A binder to this site on KdsC, the 3-deoxy-D-manno-octulosonate 8-phosphate phosphatase of Gammaproteobacteria, has to cover aromatic and aliphatic side chains while accommodating the charges and exposed loop backbone around them. The starting point was a helical minibinder of 64 residues.

Target sequence: MGNIDSQIIKKANAVDLLIFDVDGVLTDGGIYISENGEESKRFFAQDGHGIKILQSINVEIAILSGRYSKSVEVRGKELGIKFIIQNSKDKYSDFKKNFMDKYKPENVCFVGDDIVDINLMKDAGLSITVPGANYNDVRKHADWITPRLGGFGAARDVCDLIYYAKKKNGPE

Starting binder: QSNVDPEDRAFQRMMGRRAMEELRASGLSEEEQLAEFRERMRPVQKVFGYSEEDQEELLRELLQ

Predicted starting complex, target first:
């Protein structure tokens, strides 16, 4: 008989692809719009460090956003993220179209925070949300709620969970 | 007697400290902070045998 409560560590160990929503996950949900309609976002440096750590152990990182912002492209390129999908009308459809030829759902972690994320959260092998997700339906479909808020370390918490799980059950 | 790996306990404490620091800044009532702490920590605690009593004591100490 195996460990009774090792499910989240097993799910995290199986992750080969980590997909982040942006607003409310990589950011605090704030959108700064200038008089000229230019949009900016605030990203958190520790989240970037966590992403680079996971990339160093061959976990692929992707961004999947229903909104478009140039700042997301700039940040994602800076972090070496190869898959930046924005303007998504249906995140589950875009996941299937862009990733299922290479990644089985059981090897995917998705981090989302809103009702539009639920269909992908139901199919991903590991589904995580953030404390700012106030809808019970979103939380019910999450395996974990990060200790910290979006834009203030939530994405780093996810990276640290996956890294810990890989170290615990990895090649060592 | 527990077979909890010391690294597992250290990871759990790190995540608990992160949650607690966020909750202390949140403006939630003590009861809401405890309930939220338990919800965020429950999946990782089931792996490690960290008791609900340990959670409550730590949170209450920080809310003094």
């Amino acid at each position: 008989m195996g460990n009774i409560d090792s499910q989240i560590i097993k799910k995290a160990n199986a992750v080969d692809l980590l997909i982040f929503d942006v607003d409310g996950v990589l950011t605090d949900g704030g959108i700064y719009i200038s008089e000229n309609g230019e949009e900016s976002k605030r990203f958190f440096a520790q989240d970037g460090h966590g992403i680079k750590i996971l990339q160093s152990i061959n976990v692929e990182i992707a961004i999947l956003s229903g909104r478009y912002s140039k700042s997301v492209e700039v940040r994602g390129k800076e972090l070496g993220i190869k898959f930046i999908i924005q303007n998504s009308k249906d995140k589950y459809s875009d996941f299937k179209k862009n990733f299922m030829d290479k990644y089985k759902p059981e090897n995917v972690c998705f981090v989302g925070d809103d009702i539009v994320d639920i269909n992908l959260m139901k199919d991903a092998g590991l589904s995580i949300t953030v404390p700012g997700a106030n809808y019970n339906d979103v939380r019910k479909h999450a395996d974990w709620i990060t200790p910290r808020l979006g834009g203030f370390g939530a994405a780093r918490d996810v990276c640290d969970l996956i890294y810990y799980a890989k170290k615990k059950n990895g090649p060592e | 007697q527990s077979n909890v790996d010391p690294e597992d306990r250290a990871f759990q404490r790190m995540m608990g400290r992160r949650a607690m620091e966020e909750l202390r800044a949140s403006g939630l009532s003590e009861e809401e902070q405890l309930a939220e702490f338990r919800e965020r920590m429950r999946p990782v605690q089931k792996v490690f045998g960290y008791s609900e009593e340990d959670q409550e004591e730590l949170l209450r100490e920080l809310l003094q």

Every structure here, and every gain, loss or lack of effect, was estimated by computation rather than measured.

On the binder's first helix, Phe11 lay against target Leu161 and Tyr164, and Met15 against target Trp144 and Pro147. Its second helix ran from Arg40, beside the target's Pro147 loop, to Val47 and Phe48, near target Ile9 and Tyr164. Each mutant was made from, and compared with, the best design so far, called the parent sequence.

## Mutant 1

R18K with F48I was predicted to diminish binding greatly. Lys18 kept the arginine's salt bridges to target Asp157 and Asp160, whereas Ile48 lost the phenylalanine's packing against target Tyr164 and only grazed Ile9. That suggests a cost for removing the ring, although neither edit was tested alone.

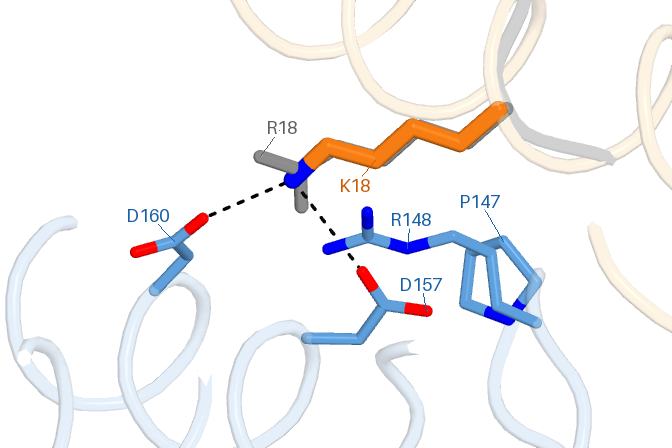
R18K, with the old side chain gray, the new one orange, and target Pro147, Arg148, Asp157 and Asp160 blue. These views use one predicted model apiece and draw its polar contacts as dashes; the text counts only contacts that most of the models share.

## Mutant 2

With V47S and F48K, predicted binding was essentially unchanged. Packing against target Ile8, Ile9 and Tyr164 disappeared at these positions. In a shifted pose, Ser47 made a backbone hydrogen bond with target Ala142 and Lys48 a salt bridge with target Asp5, which may have offset the loss. The edits were not kept.

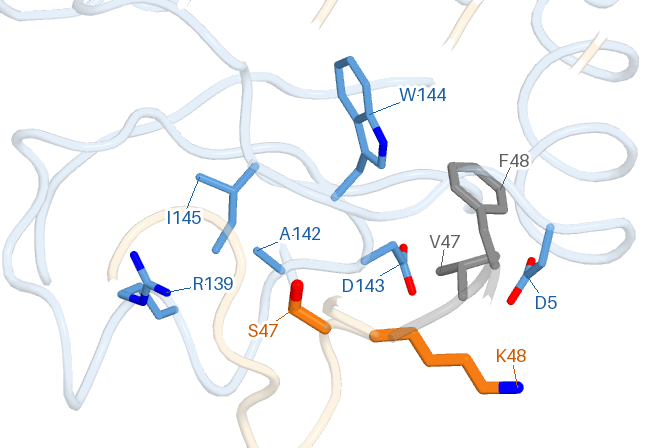
V47S and F48K near target Asp5, Ala142, Trp144 and Ile145, with the old binder laid onto the new pose.

## Mutant 3

The modelled interface deteriorated sharply with M15L and R40L. Met15 had covered target Trp144, while Arg40 had lain along target Pro131, Ile145 and Pro147 and hydrogen-bonded to the backbone of Pro147. A leucine side chain cannot make that bond, but the mutant had no reliable pose in which to check the consequences.

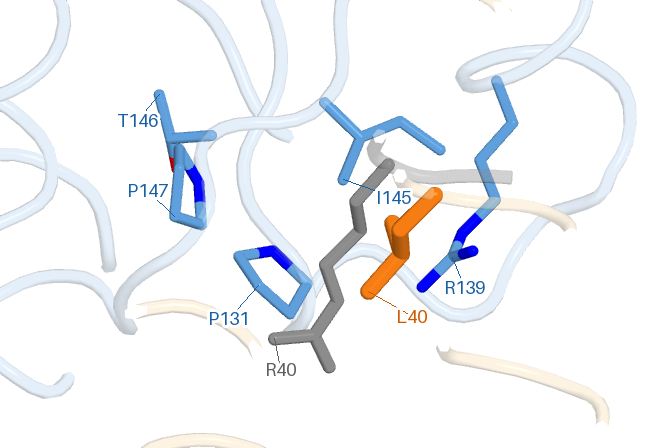
R40L laid onto the earlier pose, near target Pro131, Ile145 and Pro147.

## Mutant 4

R18K and K46R were predicted to be strongly deleterious together. Both preserved positive charge, at positions that had met target Asp157 and Asp160 from the first helix and target Asp5 from the second. The binder could not be placed confidently, and the former contacts do not explain why.

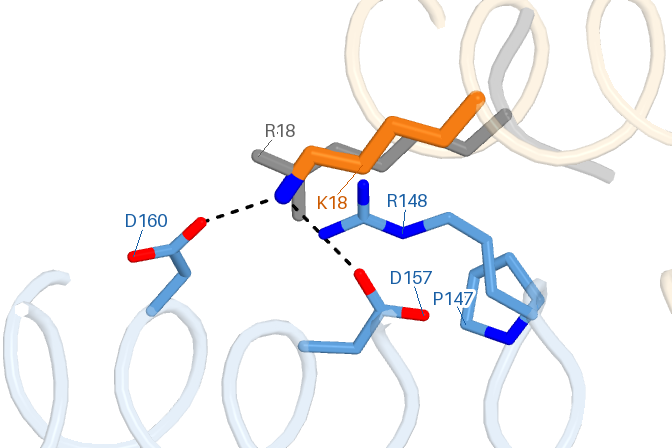
R18K with target Arg148, Asp157 and Asp160.

## Mutant 5

Predicted binding was greatly reduced by R18Y with R40Y. Rigid, neutral rings replaced the flexible cations that had reached the target's aspartate pair and Pro147 backbone. Either shape or charge could have mattered, as no dependable arrangement emerged.

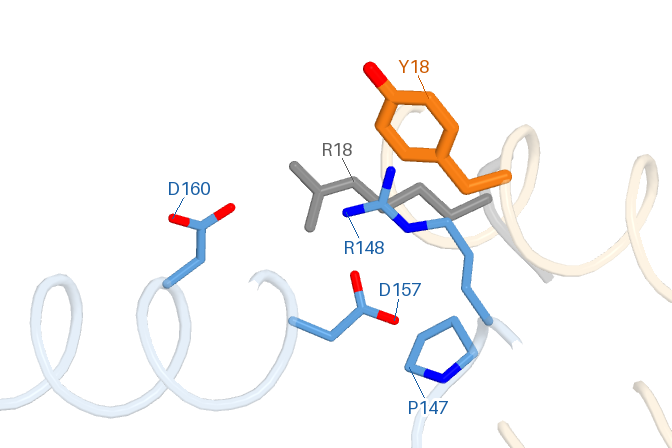
R18Y overlaid on the earlier pose, beside target Arg148, Asp157 and Asp160.

## Mutant 6

R18I plus E36L was predicted to diminish binding severely. Neither hydrocarbon side chain could keep the earlier salt bridges, from Arg18 to target Asp157 and Asp160 and from Glu36, on the second helix, to target Arg139. With the pose uncertain, the cost of those losses remained unclear.

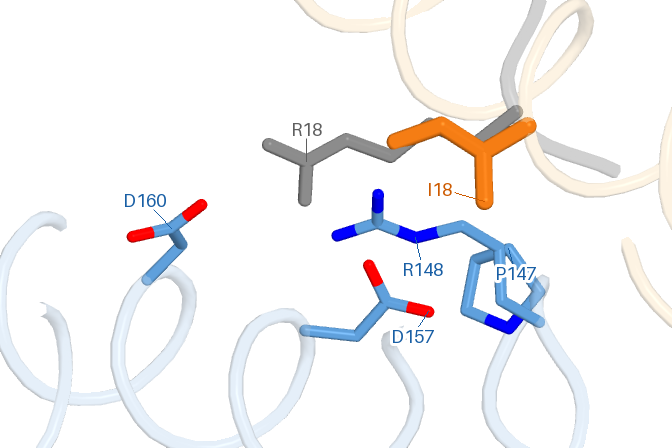
R18I on the earlier pose, with target Arg148, Asp157 and Asp160.

## Mutant 7

After A19Y and E36M, the modelled interface deteriorated markedly. The binder's small Ala19 had rested on target Pro147, where tyrosine may have been too bulky, and Met36 had no charge to pair with target Arg139. The complex was too uncertain to confirm either explanation.

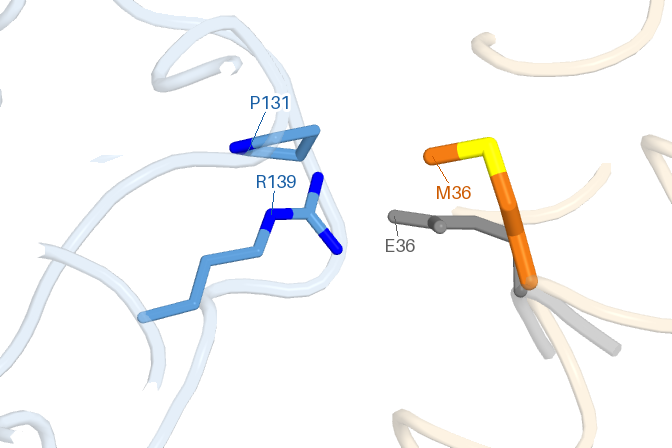
E36M superimposed on the earlier pose, near target Pro131 and Arg139.

## Mutant 8

The pairing of R18M and E22D was predicted to be highly deleterious. Methionine removed the charge facing the target's aspartates, and Asp22 was perhaps too short to reach target Leu149 as Glu22 had. No trustworthy pose was found.

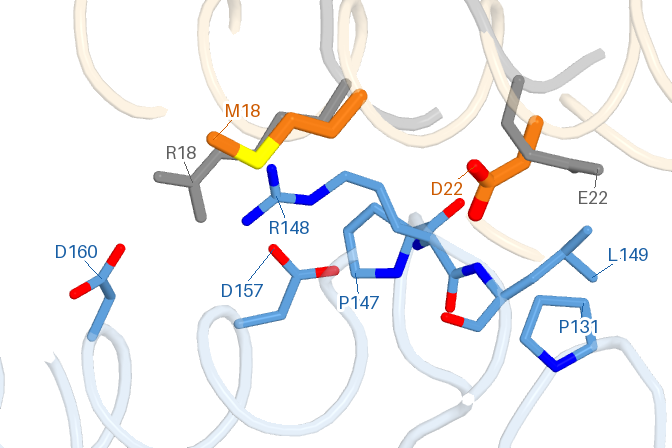
R18M and E22D on the earlier pose, with target Leu149, Asp157 and Asp160.

## Mutant 9

E7D with D8E reduced predicted binding. Binder position 7, near the start of the first helix, hardly met the target in either form. Glu8 retained the salt bridge to target Lys168 but lost Asp8's backbone and side-chain hydrogen bonds to target Tyr164, suggesting that the extra methylene spoiled a close fit.

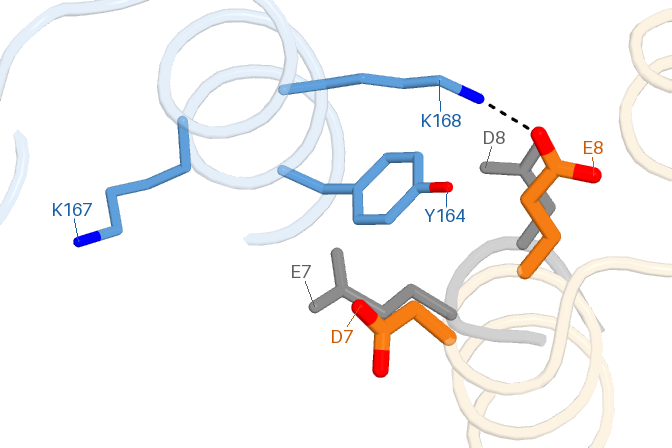
E7D and D8E with target Tyr164, Lys167 and Lys168.

## Mutant 10

Binding was predicted to diminish steeply with E39L and R40D. Glu39 had leaned on target Ile145, alongside Arg40. Aspartate has neither arginine's reach nor its ability to donate a hydrogen bond to the target's Pro147 backbone, a plausible reason why the binder's placement became unreliable.

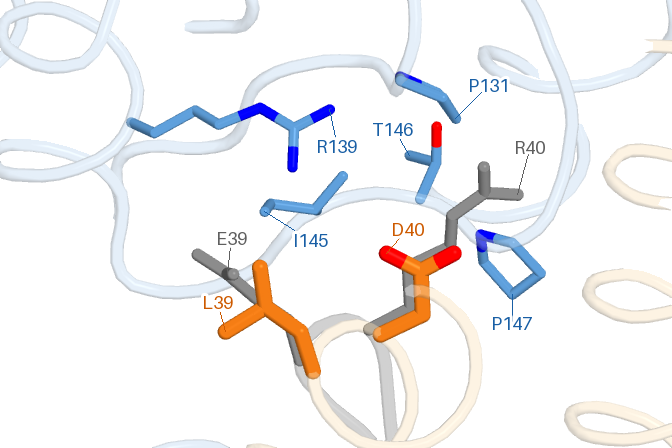
E39L and R40D laid onto the earlier pose, near target Pro131, Ile145 and Pro147.

## Mutant 11

R18F and E22M left predicted binding much reduced. The first helix now offered nonpolar groups where Arg18 had paired with the target's aspartates and Glu22 had touched target Leu149. A phenyl ring may sit poorly against carboxylates, though the pose was too doubtful to tell.

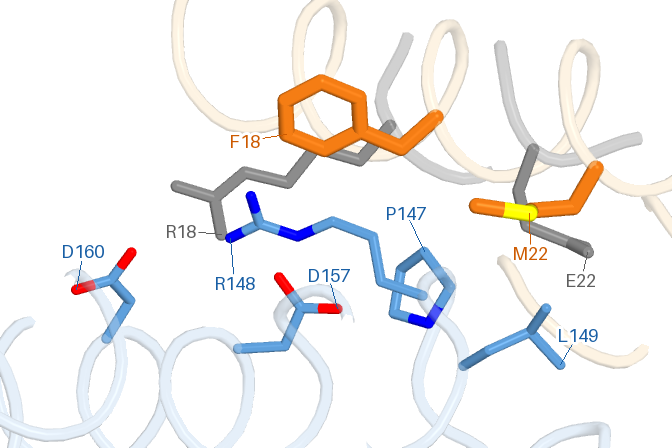
R18F and E22M with target Arg148, Leu149, Asp157 and Asp160.

## Mutant 12

The modelled interface deteriorated badly with R40Q and K46I, leaving no well-defined pose. Glutamine can donate hydrogen bonds, but may not reach the target's Pro147 backbone as Arg40 did. Ile46 also put a branched hydrocarbon where lysine had lain against target Asp5.

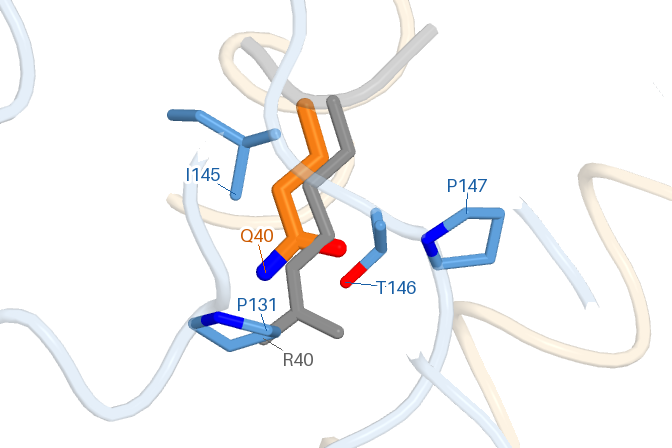
R40Q on the earlier pose, beside target Pro131, Ile145 and Pro147.

## Mutant 13

D8M with K46R was predicted to be severely deleterious. Methionine could not reproduce Asp8's polar side-chain links to target Tyr164 and Lys168. However, both mutants carrying K46R lacked a credible pose, so that edit may have shared the blame.

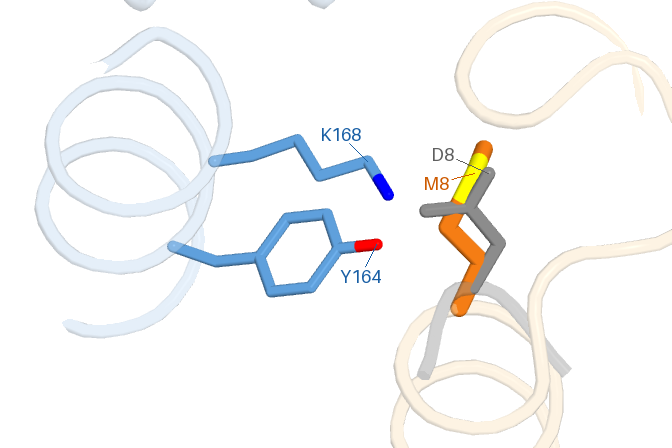
D8M with target Tyr164 and Lys168.

## Mutant 14

R18L plus R40H greatly reduced predicted binding. Leucine could not pair with the target's aspartates, and histidine was probably too short to follow Arg40 along the target's Pro147 loop. As with every other replacement of Arg40, each accompanied by another edit, the binding geometry was unresolved.

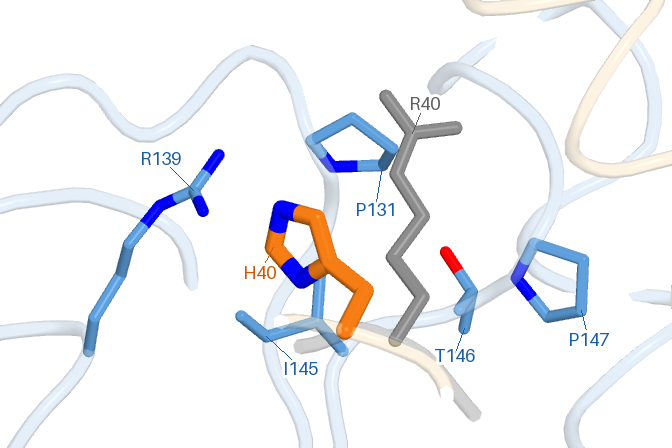
R40H overlaid on the earlier pose, with target Pro131, Ile145 and Pro147.

## Mutant 15

R18G with P43S was predicted to boost binding. On the second helix, Pro43 had simply rested against target Trp144. Ser43 hydrogen-bonded to that residue through its backbone, and its hydroxyl reached the backbone of target Ile145. Gly18 gave up the aspartate salt bridges, but also removed a positive charge from beside target Arg148.

The pose shifted, bringing binder Met14 onto target Asp160 and letting binder Glu22 hydrogen-bond to the backbone of target Leu149, while the bridge from binder Glu36 to target Arg139 was lost. Other neutral residues at position 18 had appeared only in poor mutants, so relief of repulsion seems an incomplete explanation. Serine's bonds, the room left by glycine, or both may have helped. This mutant became the parent sequence.

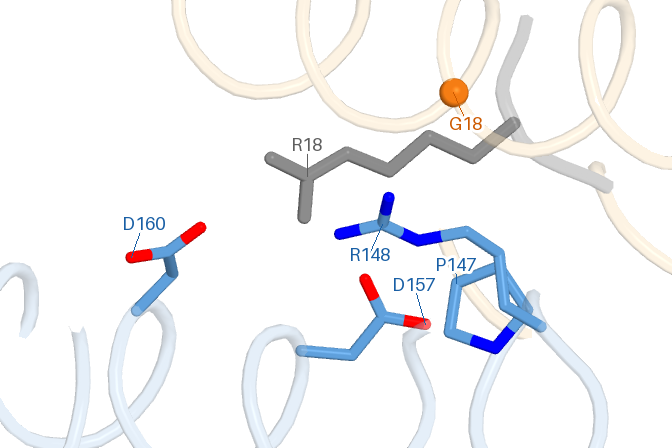
R18G with target Pro147, Arg148, Asp157 and Asp160.

## Mutant 16

Predicted binding was sharply reduced with E7D and D8N. In the parent sequence, Glu7 now lay against target Tyr164 and bonded to it through its backbone, whereas Asp7 scarcely reached it. Asn8 hydrogen-bonded to target Tyr164 and Lys168, but lost the salt bridge and its backbone bond. Both reach and charge may therefore count at this end of the helix.

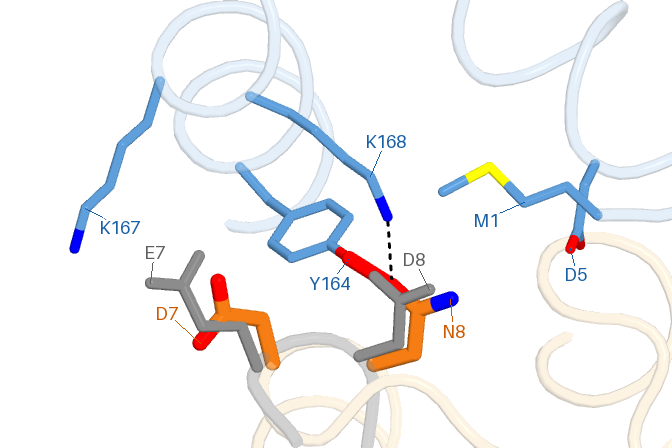
E7D and D8N with target Tyr164, Lys167 and Lys168.

## Mutant 17

The modelled interface improved with A19V and L59I. Since the pose shift, Ala19 had only brushed target Pro147, and the larger valine now packed against it. Binder Ser43 also settled on that proline as Met15 and Arg40 stopped packing there, and Arg40 gained contact with target Leu149. Position 59, on the third helix, had no lasting target contact before or after. Gap filling by valine is thus the likelier cause, although an effect of Ile59 on the fold cannot be excluded. Both edits joined the parent sequence.

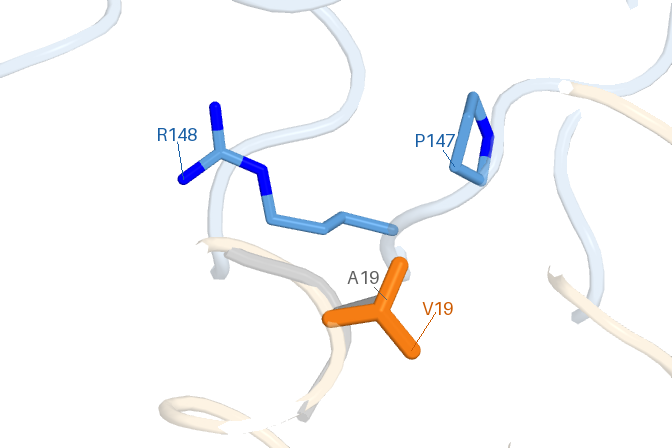
A19V with target Pro147 and Arg148.

## Mutant 18

P6M and F11M together were predicted to be deleterious. Met6 lost the proline's contact with target Met1. Met11 still met target Asp160 and Tyr164 but no longer Leu161, suggesting that a slender chain covered this helical face less well than a ring.

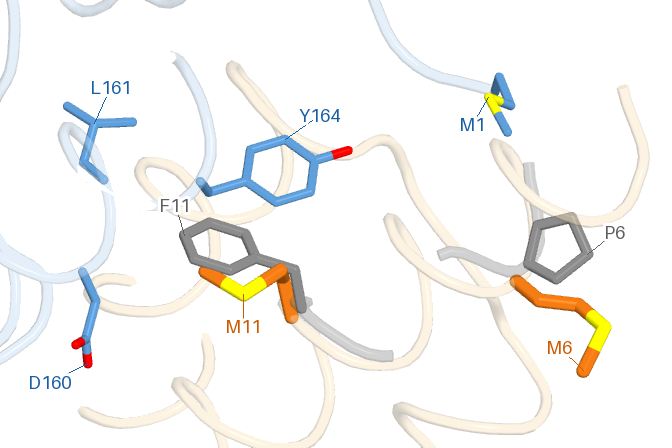
P6M and F11M with target Met1, Asp160, Leu161 and Tyr164.

## Mutant 19

D8E with F48H was predicted to diminish binding greatly. Glu8 again kept the bridge to target Lys168 while losing the hydrogen bonds to Tyr164. His48 stayed against target Tyr164 and hydrogen-bonded to it, but lost Phe48's contact with target Ile9, an aliphatic neighbour that probably suits a polar ring less well.

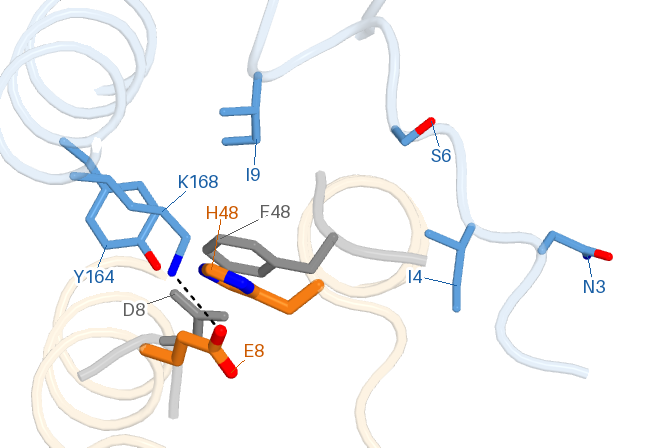
D8E and F48H with target Ile9, Tyr164 and Lys168.

## The resulting design

Mutant 17 was the best overall. It carried R18G, A19V, P43S and L59I, had a confidently modelled interface, and was predicted to bind far better than the starting design.

Final sequence: QSNVDPEDRAFQRMMGRGVMEELRASGLSEEEQLAEFRERMRSVQKVFGYSEEDQEELIRELLQ

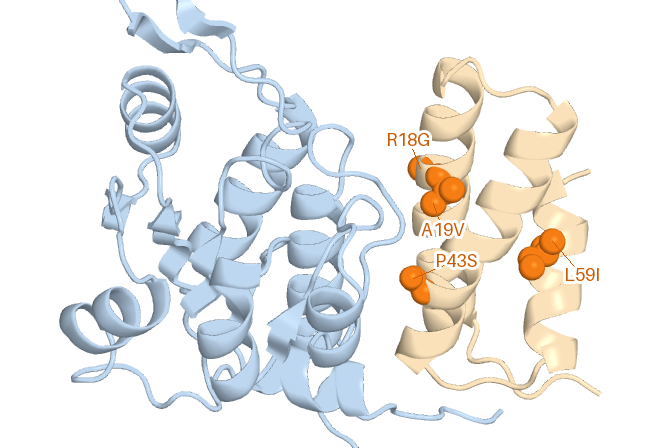
The final complex, with the target pale blue, the binder pale orange, and side chains that differ from the start as orange spheres.

## What the target wants

Because edits came in pairs, preferences at single positions remain inferences. Around target Tyr164 and Lys168, the predictions favored Asp8 on the binder, short and charged, with glutamate at position 7. They favored nonpolar rings at binder positions 11 and 48, which together with Met15 and Val47 covered target Ile9, Trp144, Leu161 and Tyr164. Along the target's loop from Trp144 to Leu149, the preferred binder offered a long hydrogen-bond donor in Arg40, a small hydroxyl in Ser43, a compact hydrophobe in Val19 and a long polar side chain in Glu22, with glycine at 18 accompanying the serine.

The predictions argued against replacing binder Arg40, lengthening or neutralizing Asp8, removing the Phe11 ring, or placing bulky rings at 18 and 19. Polar residues at 47 and 48 were tolerated only together, in a shifted pose. Several starting salt bridges were dispensable in the best model, which relied on close packing and hydrogen bonds to the target's loop backbone.